The target is the bacterial addiction module toxin RelE: MRLLNKKLLEKLKRKNKGNLSLVRAIDKLIKDFEDNDWENQADLKISRADADKVHSDSFYFFNINIHRTMILIEFQDNEATVVWAGTHQEYETTFKNNRNTIKRWLRSNDWI

The starting binder is a nanobody: QVQLVETGGGLVQPGGSLRLSCTASGFTFEYYAMNWVRQAPGKGLEWLSGINASGYITSYADSVKGRFTISRDNAKNTLYLQMNSLQPDDTAVYFCARRRRGGKGYGLGGLDYWGQGTQVTVSS

Modelled complex:
Amino acid sequence: MRLLNKKLLEKLKRKNKGNLSLVRAIDKLIKDFEDNDWENQADLKISRADADKVHSDSFYFFNINIHRTMILIEFQDNEATVVWAGTHQEYETTFKNNRNTIKRWLRSNDWI
Amino acid sequence: QVQLVETGGGLVQPGGSLRLSCTASGFTFEYYAMNWVRQAPGKGLEWLSGINASGYITSYADSVKGRFTISRDNAKNTLYLQMNSLQPDDTAVYFCARRRRGGKGYGLGGLDYWGQGTQVTVSS
């Protein structure tokens, strides 16, 4: 599946280049997306059990080590887009582990 | 504010060609699938073509397959429709439309923002 907007993941790598487990986790996430053509959520969950659907059928959080990335997945287009990436603390500050806050953030940033 | 502006419409003879453009602003164009839709005089909306965000996957209605070509230039925030072998039945207002993120399918469902349209008239 094509993975768009990878620059957010590359930025997180650059800010944390001494953290080899994070760098490997990001590289594995990118590889998992680019090496697979998932047709639906069930196929996705077989390859990435950490996929956590957070809005509609299309927005998912993924774990990159203890940190997070949000990815929009458009299964019908075989295409995904990195929406957000950050540290665990940035995730808690930005989304407050709350579905309404996630939805407002998505709307405020023109994803929905 | 999302804006889509179509240009390139006009009068053309049967068998002729036109190229429509749609310039996008107010959103990150390269993250959205884009579509062309038309409305003939006194008729309903007809979905014509779609293209995914990256531009690698295209789809067409049977009525235009082989005659029309959708393309995009993400660096210029512009969507295109090349129309060849135009016939009088192609006379319509042509709209550029953005597909909502995370939707399923194609056609008219999930088109959230539309341009004002550009008139195409195919006449002798």
């Amino acid at each position: 599946m094509r993975l768009l907007n990878k620059k957010l993941l590359e930025k997180l790598k650059r800010k944390n280049k001494g953290n080899l487990s994070l760098v490997r986790a990001i590289d594995k996430l990118i590889k998992d997306f680019e090496d697979n053509d998932w047709e639906n959520q069930a196929d996705l969950k077989i390859s990435r059990a950490d996929a956590d659907k957070v809005h509609s059928d299309s927005f998912y959080f993924f774990n990159i080590n203890i940190h997070r990335t949000m990815i929009l997945i458009e299964f019908q287009d075989n295409e995904a887009t990195v929406v957000w990436a950050g540290t665990h603390q940035e995730y808690e500050t930005t989304f407050k582990n709350n579905r309404n806050t996630i939805k407002r953030w998505l709307r405020s940033n023109d994803w929905i | 504010q999302v804006q889509l502006v179509e240009t390139g419409g006009g009068l053309v003879q049967p068998g002729g060609s036109l190229r429509l453009s749609c310039t996008a602003s107010g959103f990150t164009f390269e993250y959205y699938a884009m579509n062309w839709v038309r409305q003939a005089p006194g008729k309903g909306l007809e979905w014509l073509s779609g293209i995914n965000a990256s531009g690698y996957i295209t789809s067409y209605a049977d009525s235009v397959k082989g005659r029309f070509t959708i393309s995009r230039d993400n660096a210029k925030n512009t969507l295109y429709l090349q129309m060849n072998s135009l016939q009088p039945d192609d006379t319509a207002v042509y709209f550029c439309a953005r597909r909502r993120r995370g939707g399923k399918g194609y056609g008219l469902g999930g088109l959230d923002y539309w341009g004002q349209g550009t008139q195409v008239t195919v006449s002798s």

The site on RelE combines acidic residues (D57, E74, D77, E79, D110), hydrophobic ones (L4, F59, L72, W111), polar ones such as N5, S58, Q76 and T81, and the basic R2. Numbering runs sequentially along each chain, without an antibody scheme, and residues below are the binder's unless assigned to the target. All structures and outcomes here are computed, and none has been measured in a laboratory. Each design is compared with the template, the best design so far.

The first design makes two changes in CDR2, N52S and I57T, to a starting nanobody that has no reliable placement on the target. The pair is predicted to bind better and becomes the template. S52 rests against target D77 and hydrogen-bonds to target E79, while T57 bonds to the backbone of target D77. Small hydroxyl side chains seem to suit this acidic patch, though neither change can be credited alone.

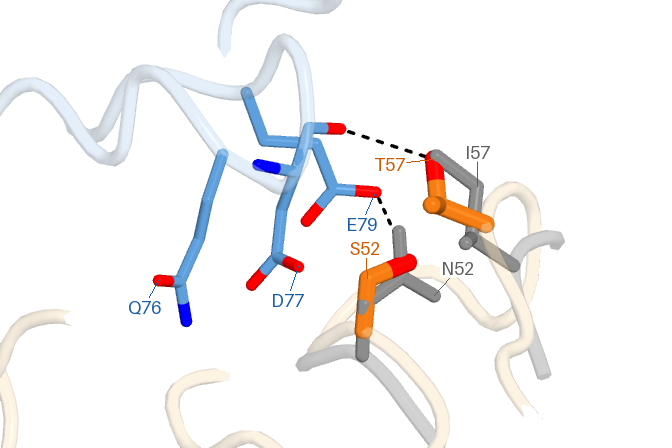
N52S and I57T near target Q76, D77 and E79, with old side chains gray, new ones orange and target residues blue. In every panel, a dashed line is a polar contact in that particular model; only those that persist from model to model count as bonds in the text.

S54R replaces a CDR2 serine that touches target L4 and hydrogen-bonds to target E79 through both backbone and side chain. Predicted binding is far worse, with no dependable pose. Arginine may be too large here, despite the acid nearby.

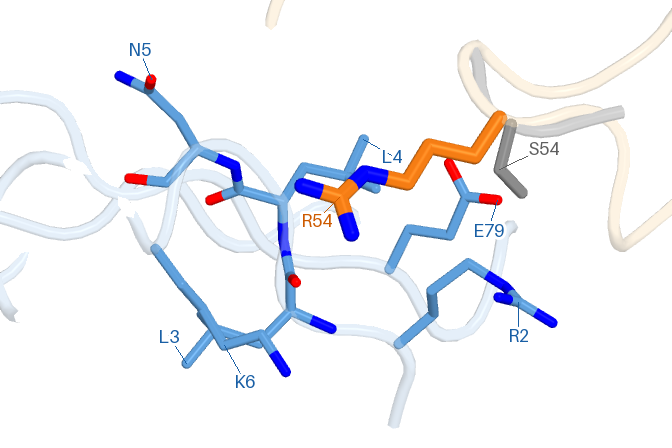
S54R laid onto the template's pose, with target R2, L4, N5 and E79.

Next door, A53R alters a residue whose backbone bonds to target E79. It is predicted to destabilize the complex greatly. The binder has no clear placement, perhaps because a long side chain keeps the loop from approaching closely.

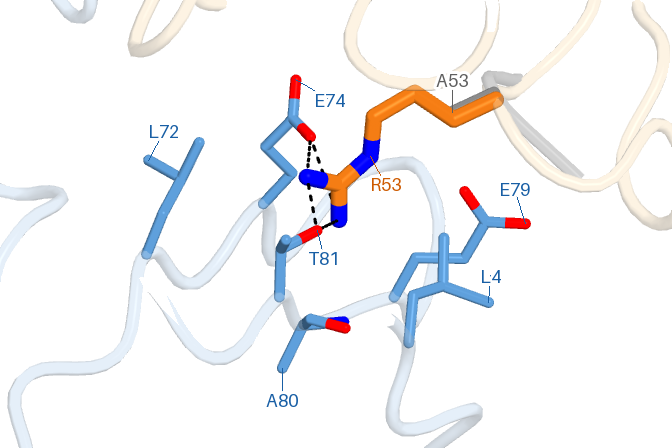
A53R with target L4, L72, E74 and E79.

G55Y puts a ring on a CDR2 glycine that only grazes target E79. The change is predicted to be very damaging, and the pose becomes uncertain. Since the glycine makes so little contact, its value may lie in the loop shape it permits.

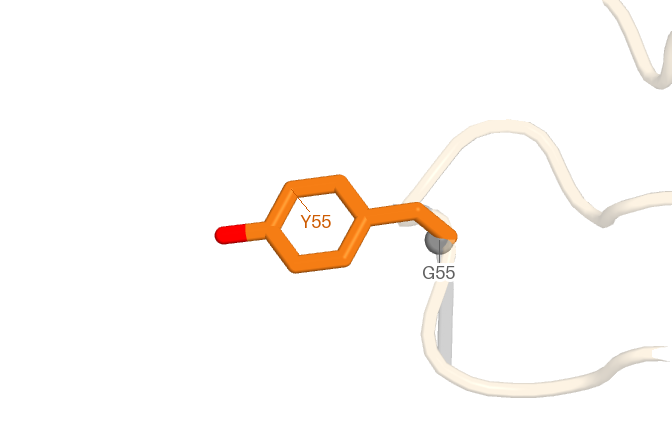
G55Y, with no target residue near enough to draw.

T57I and G103V come together, where T57 bonds to the backbone of target D77 and G103, in CDR3, brushes target E74 and Q76. This design is predicted to bind worse and cannot be placed reliably. The lost hydroxyl, a less flexible CDR3, or both could be responsible.

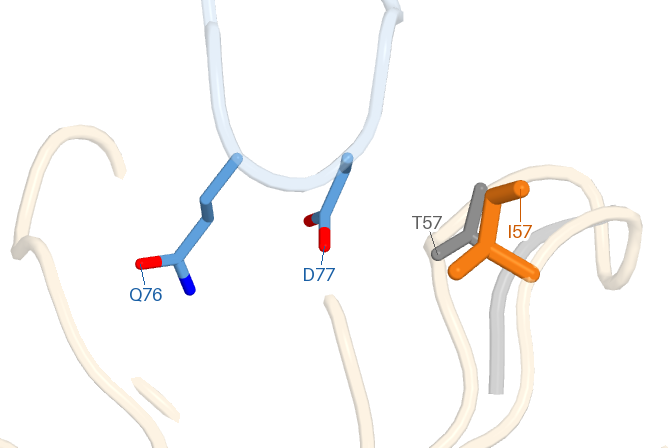
T57I with target Q76 and D77.

S54G removes the side chain that meets target L4 and E79. It is predicted to be tolerated, without a gain, so the template keeps serine. The backbone bond to target E79 survives, while the side-chain contacts disappear, as does a bond from Y32 to target D110. Small size may matter more here than the hydroxyl.

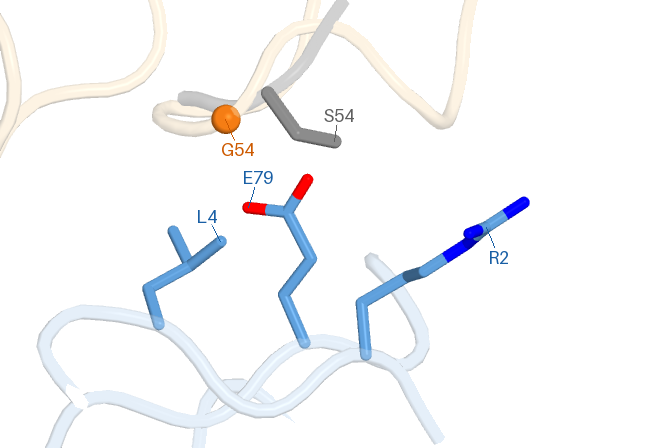
S54G with target R2, L4 and E79.

S52H and T57Y put rings in place of the two residues that together engage target D77 and E79. The complex is predicted to be strongly destabilized, and no trustworthy pose emerges. Crowding in CDR2 is plausible, but the two effects cannot be separated.

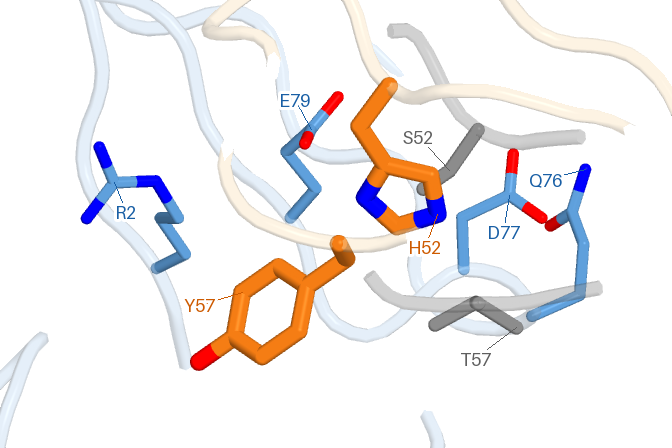
S52H and T57Y with target R2, Q76, D77 and E79.

In CDR1, Y32R replaces the tyrosine bonded to the backbone of target D110. The design is predicted to bind far better and becomes the template. R32 itself holds no steady contact, but T28 gains hydrogen bonds to target D110 and R99 forms a salt bridge with target E74. Meanwhile, Y31 loses contacts with target N5 and T81, and R101 with target L72. Added positive charge may suit the acidic site, although the contacts do not clearly explain so large a gain.

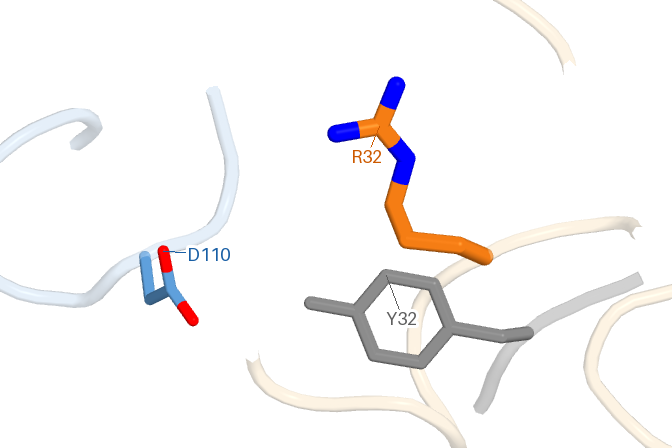
Y32R with target D110.

R101P changes a CDR3 arginine that forms a salt bridge with target E74 and bonds to the backbone of target W111. Proline is predicted to be advantageous and is carried forward. It lies against target F59 and L72, while Y31 regains target N5 and T81 and T28 loses one bond to target D110. A compact nonpolar ring probably fits this hydrophobic patch better, and may also steady the loop.

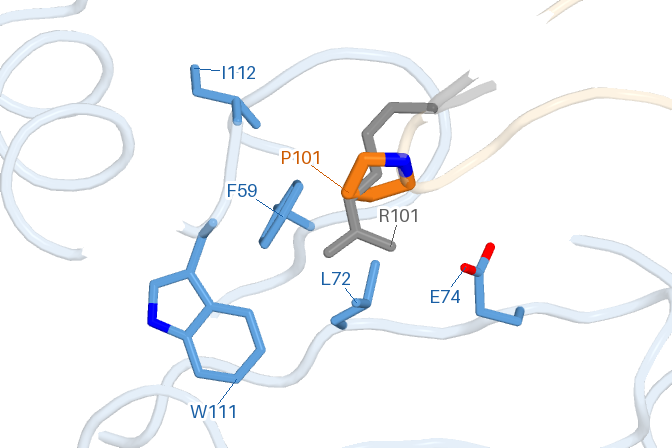
R101P with target F59, L72, E74 and W111.

Further along CDR3, K104R exchanges a lysine that lies against target D57 and pairs with its charge. Predicted binding is about the same, and lysine stays. Arginine keeps the salt bridge but not the packing, and G102 loses its bond to target S58. Either positive side chain appears to serve.

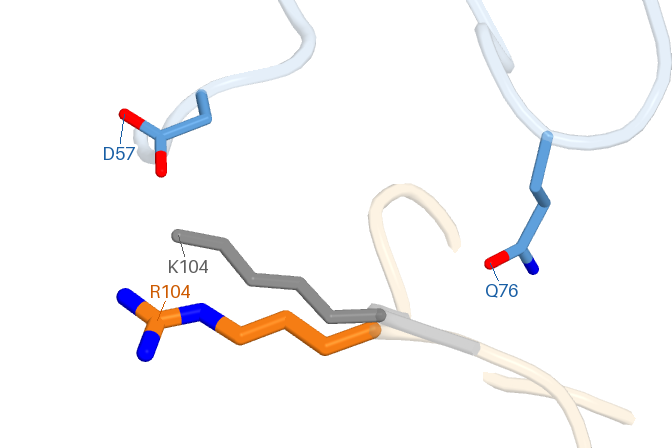
K104R with target D57 and Q76.

S54W returns to the serine that contacts target L4 and E79. Tryptophan is predicted to be severely damaging. It still touches target L4, but positions 53 and 54 lose their bonds to target E79, and R99 loses target E74 and Q76. With arginine also disfavored and glycine tolerated, the likely requirement is a small residue that lets the backbone come close.

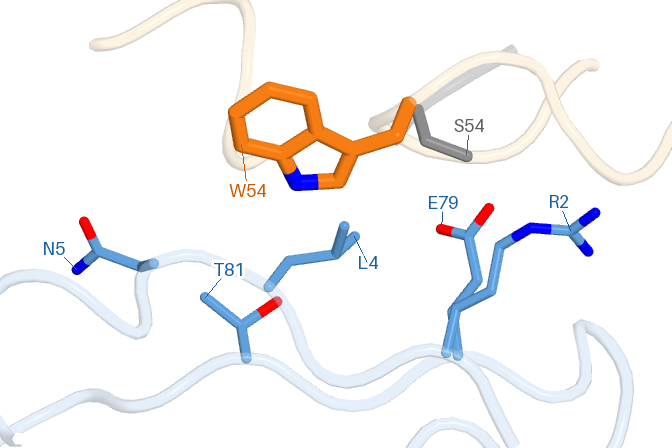
S54W with target L4, N5, E79 and T81.

Y31W enlarges a CDR1 residue that sits against target N5, T81 and W111 and hydrogen-bonds to that asparagine. The change is predicted to be neutral and is not kept. Tryptophan covers the same three residues without the hydrogen bond, which suggests that the bond is dispensable.

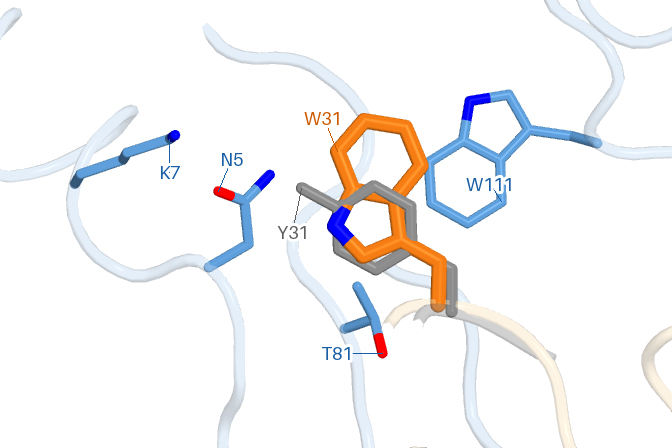
Y31W with target N5, K7, T81 and W111.

S52T is paired with R99A. S52 touches target D77, while R99 in CDR3 forms salt bridges with target E74 and D77 and leans on target Q76. Together they are predicted to make binding much worse. T52 keeps its contact, but A99 has no lasting partner, and A53 and T57 lose hold of target E79 and D77. Losing the salt bridges is a likely cause, though threonine's extra methyl group could also disturb CDR2.

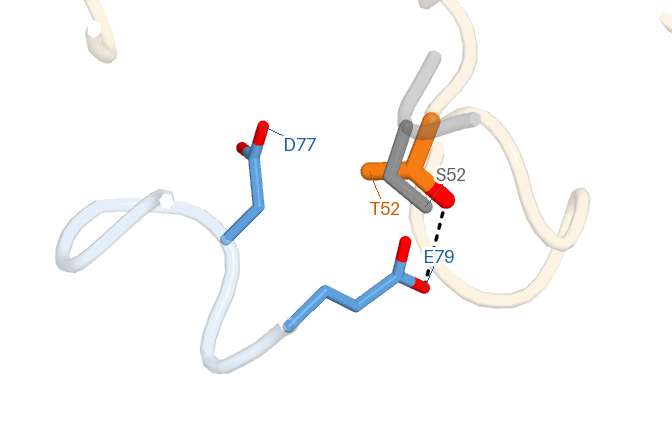
S52T with target D77 and E79.

Y56D places an acid where a CDR2 tyrosine rests on target R2. It is predicted to destabilize the complex. D56 forms a salt bridge with target R2, and R32 gains one with target D110, but S54 leaves target L4 and R99 loses target E74 and Q76. A new charge pair apparently can cost more elsewhere than it gains locally.

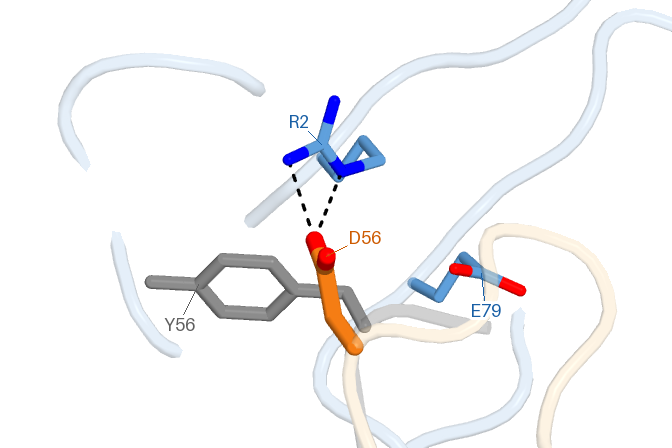
Y56D with target R2 and E79.

G103P and G105E replace two CDR3 glycines whose backbones bond to target Q76. The resulting design is predicted to bind worse. P103 touches target D57, E105 finds no stable partner, and both bonds vanish. R99 and Y106 also lose contacts with target Q76, and G102 with target E74. The loop may need its glycines, or the added acid may be unwelcome at an acidic site.

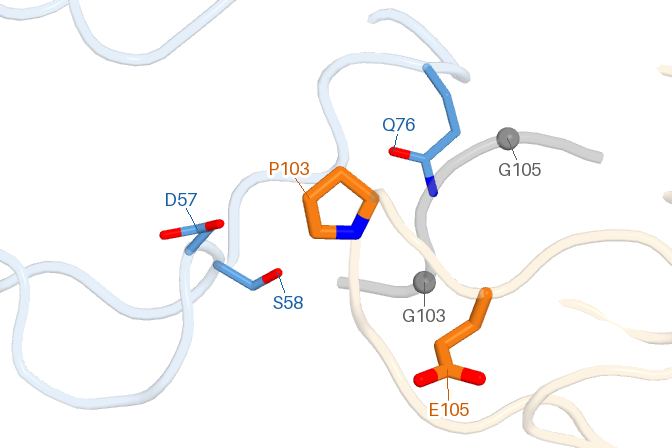
G103P and G105E with target D57, S58 and Q76.

Y56G strips away the ring that lies on target R2. This is predicted to be tolerated, with binding about level, and the template is unchanged. G56 only skims target R2 and E79, but S54 and T57 gain hydrogen bonds to that arginine. These may compensate, and the aspartate's penalty probably reflects more than the loss of the ring.

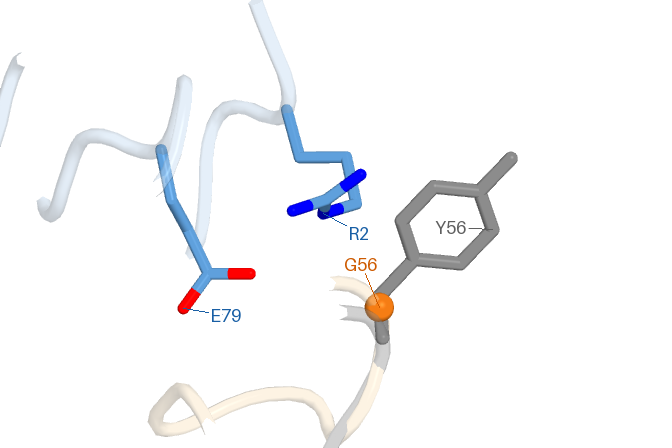
Y56G with target R2 and E79.

Y31L puts an aliphatic side chain in place of the tyrosine that bonds to target N5 and contacts target N5, T81 and W111. Leucine is predicted to stabilize the complex and is kept. It touches all three without the hydrogen bond, while R99 loses target Q76 and G102 loses its bonds to target S58 and E74. Leucine may fit more comfortably than either aromatic residue, but the contacts alone do not explain the gain.

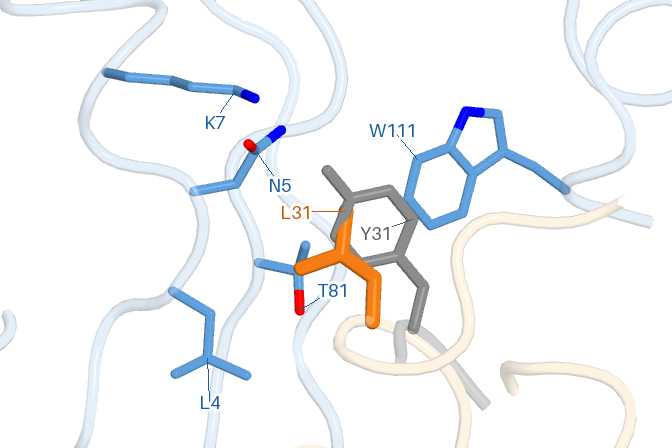
Y31L with target L4, N5, T81 and W111.

The best design overall carries Y31L, Y32R, N52S, I57T and R101P, has a confidently modelled interface, and is predicted to bind far better than the start: QVQLVETGGGLVQPGGSLRLSCTASGFTFELRAMNWVRQAPGKGLEWLSGISASGYTTSYADSVKGRFTISRDNAKNTLYLQMNSLQPDDTAVYFCARRRPGGKGYGLGGLDYWGQGTQVTVSS

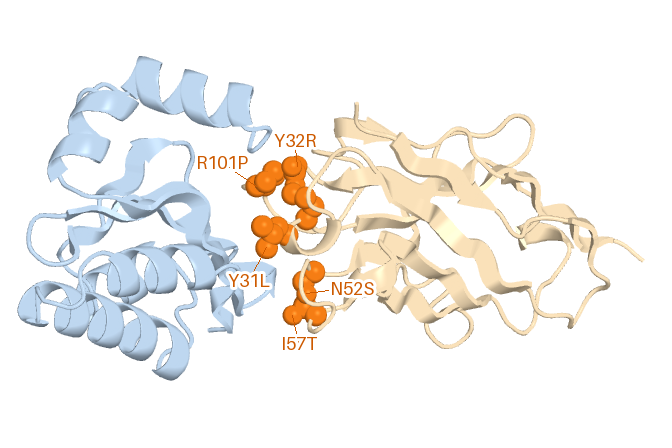
The final complex, with the target pale blue, the binder pale orange and the side chains that differ from the start as orange spheres.

Against RelE, the predictions favor positive side chains facing the acidic residues. In the final model, R32 and R98 pair with target D110, R99 with target E74 and D77, and K104, where arginine also serves, with target D57. Y106 adds a hydrogen bond to target D77. Compact nonpolar residues are favored at two positions: leucine at 31, against target N5, T81 and W111, and proline at 101, against target F59, L72 and W111.

In CDR2, the predictions favor small residues, with S52 and T57 beside target D77, the backbones of A53 and S54 bonded to target E79, and glycine at 55. Position 56 accepts tyrosine or glycine. The predictions argue against bulk at 53 to 55 and against aspartate at 56. Less certainly, because those changes come in pairs, they also discourage enlarging 52 or 57, removing the charge at 99, or replacing the glycines at 103 and 105.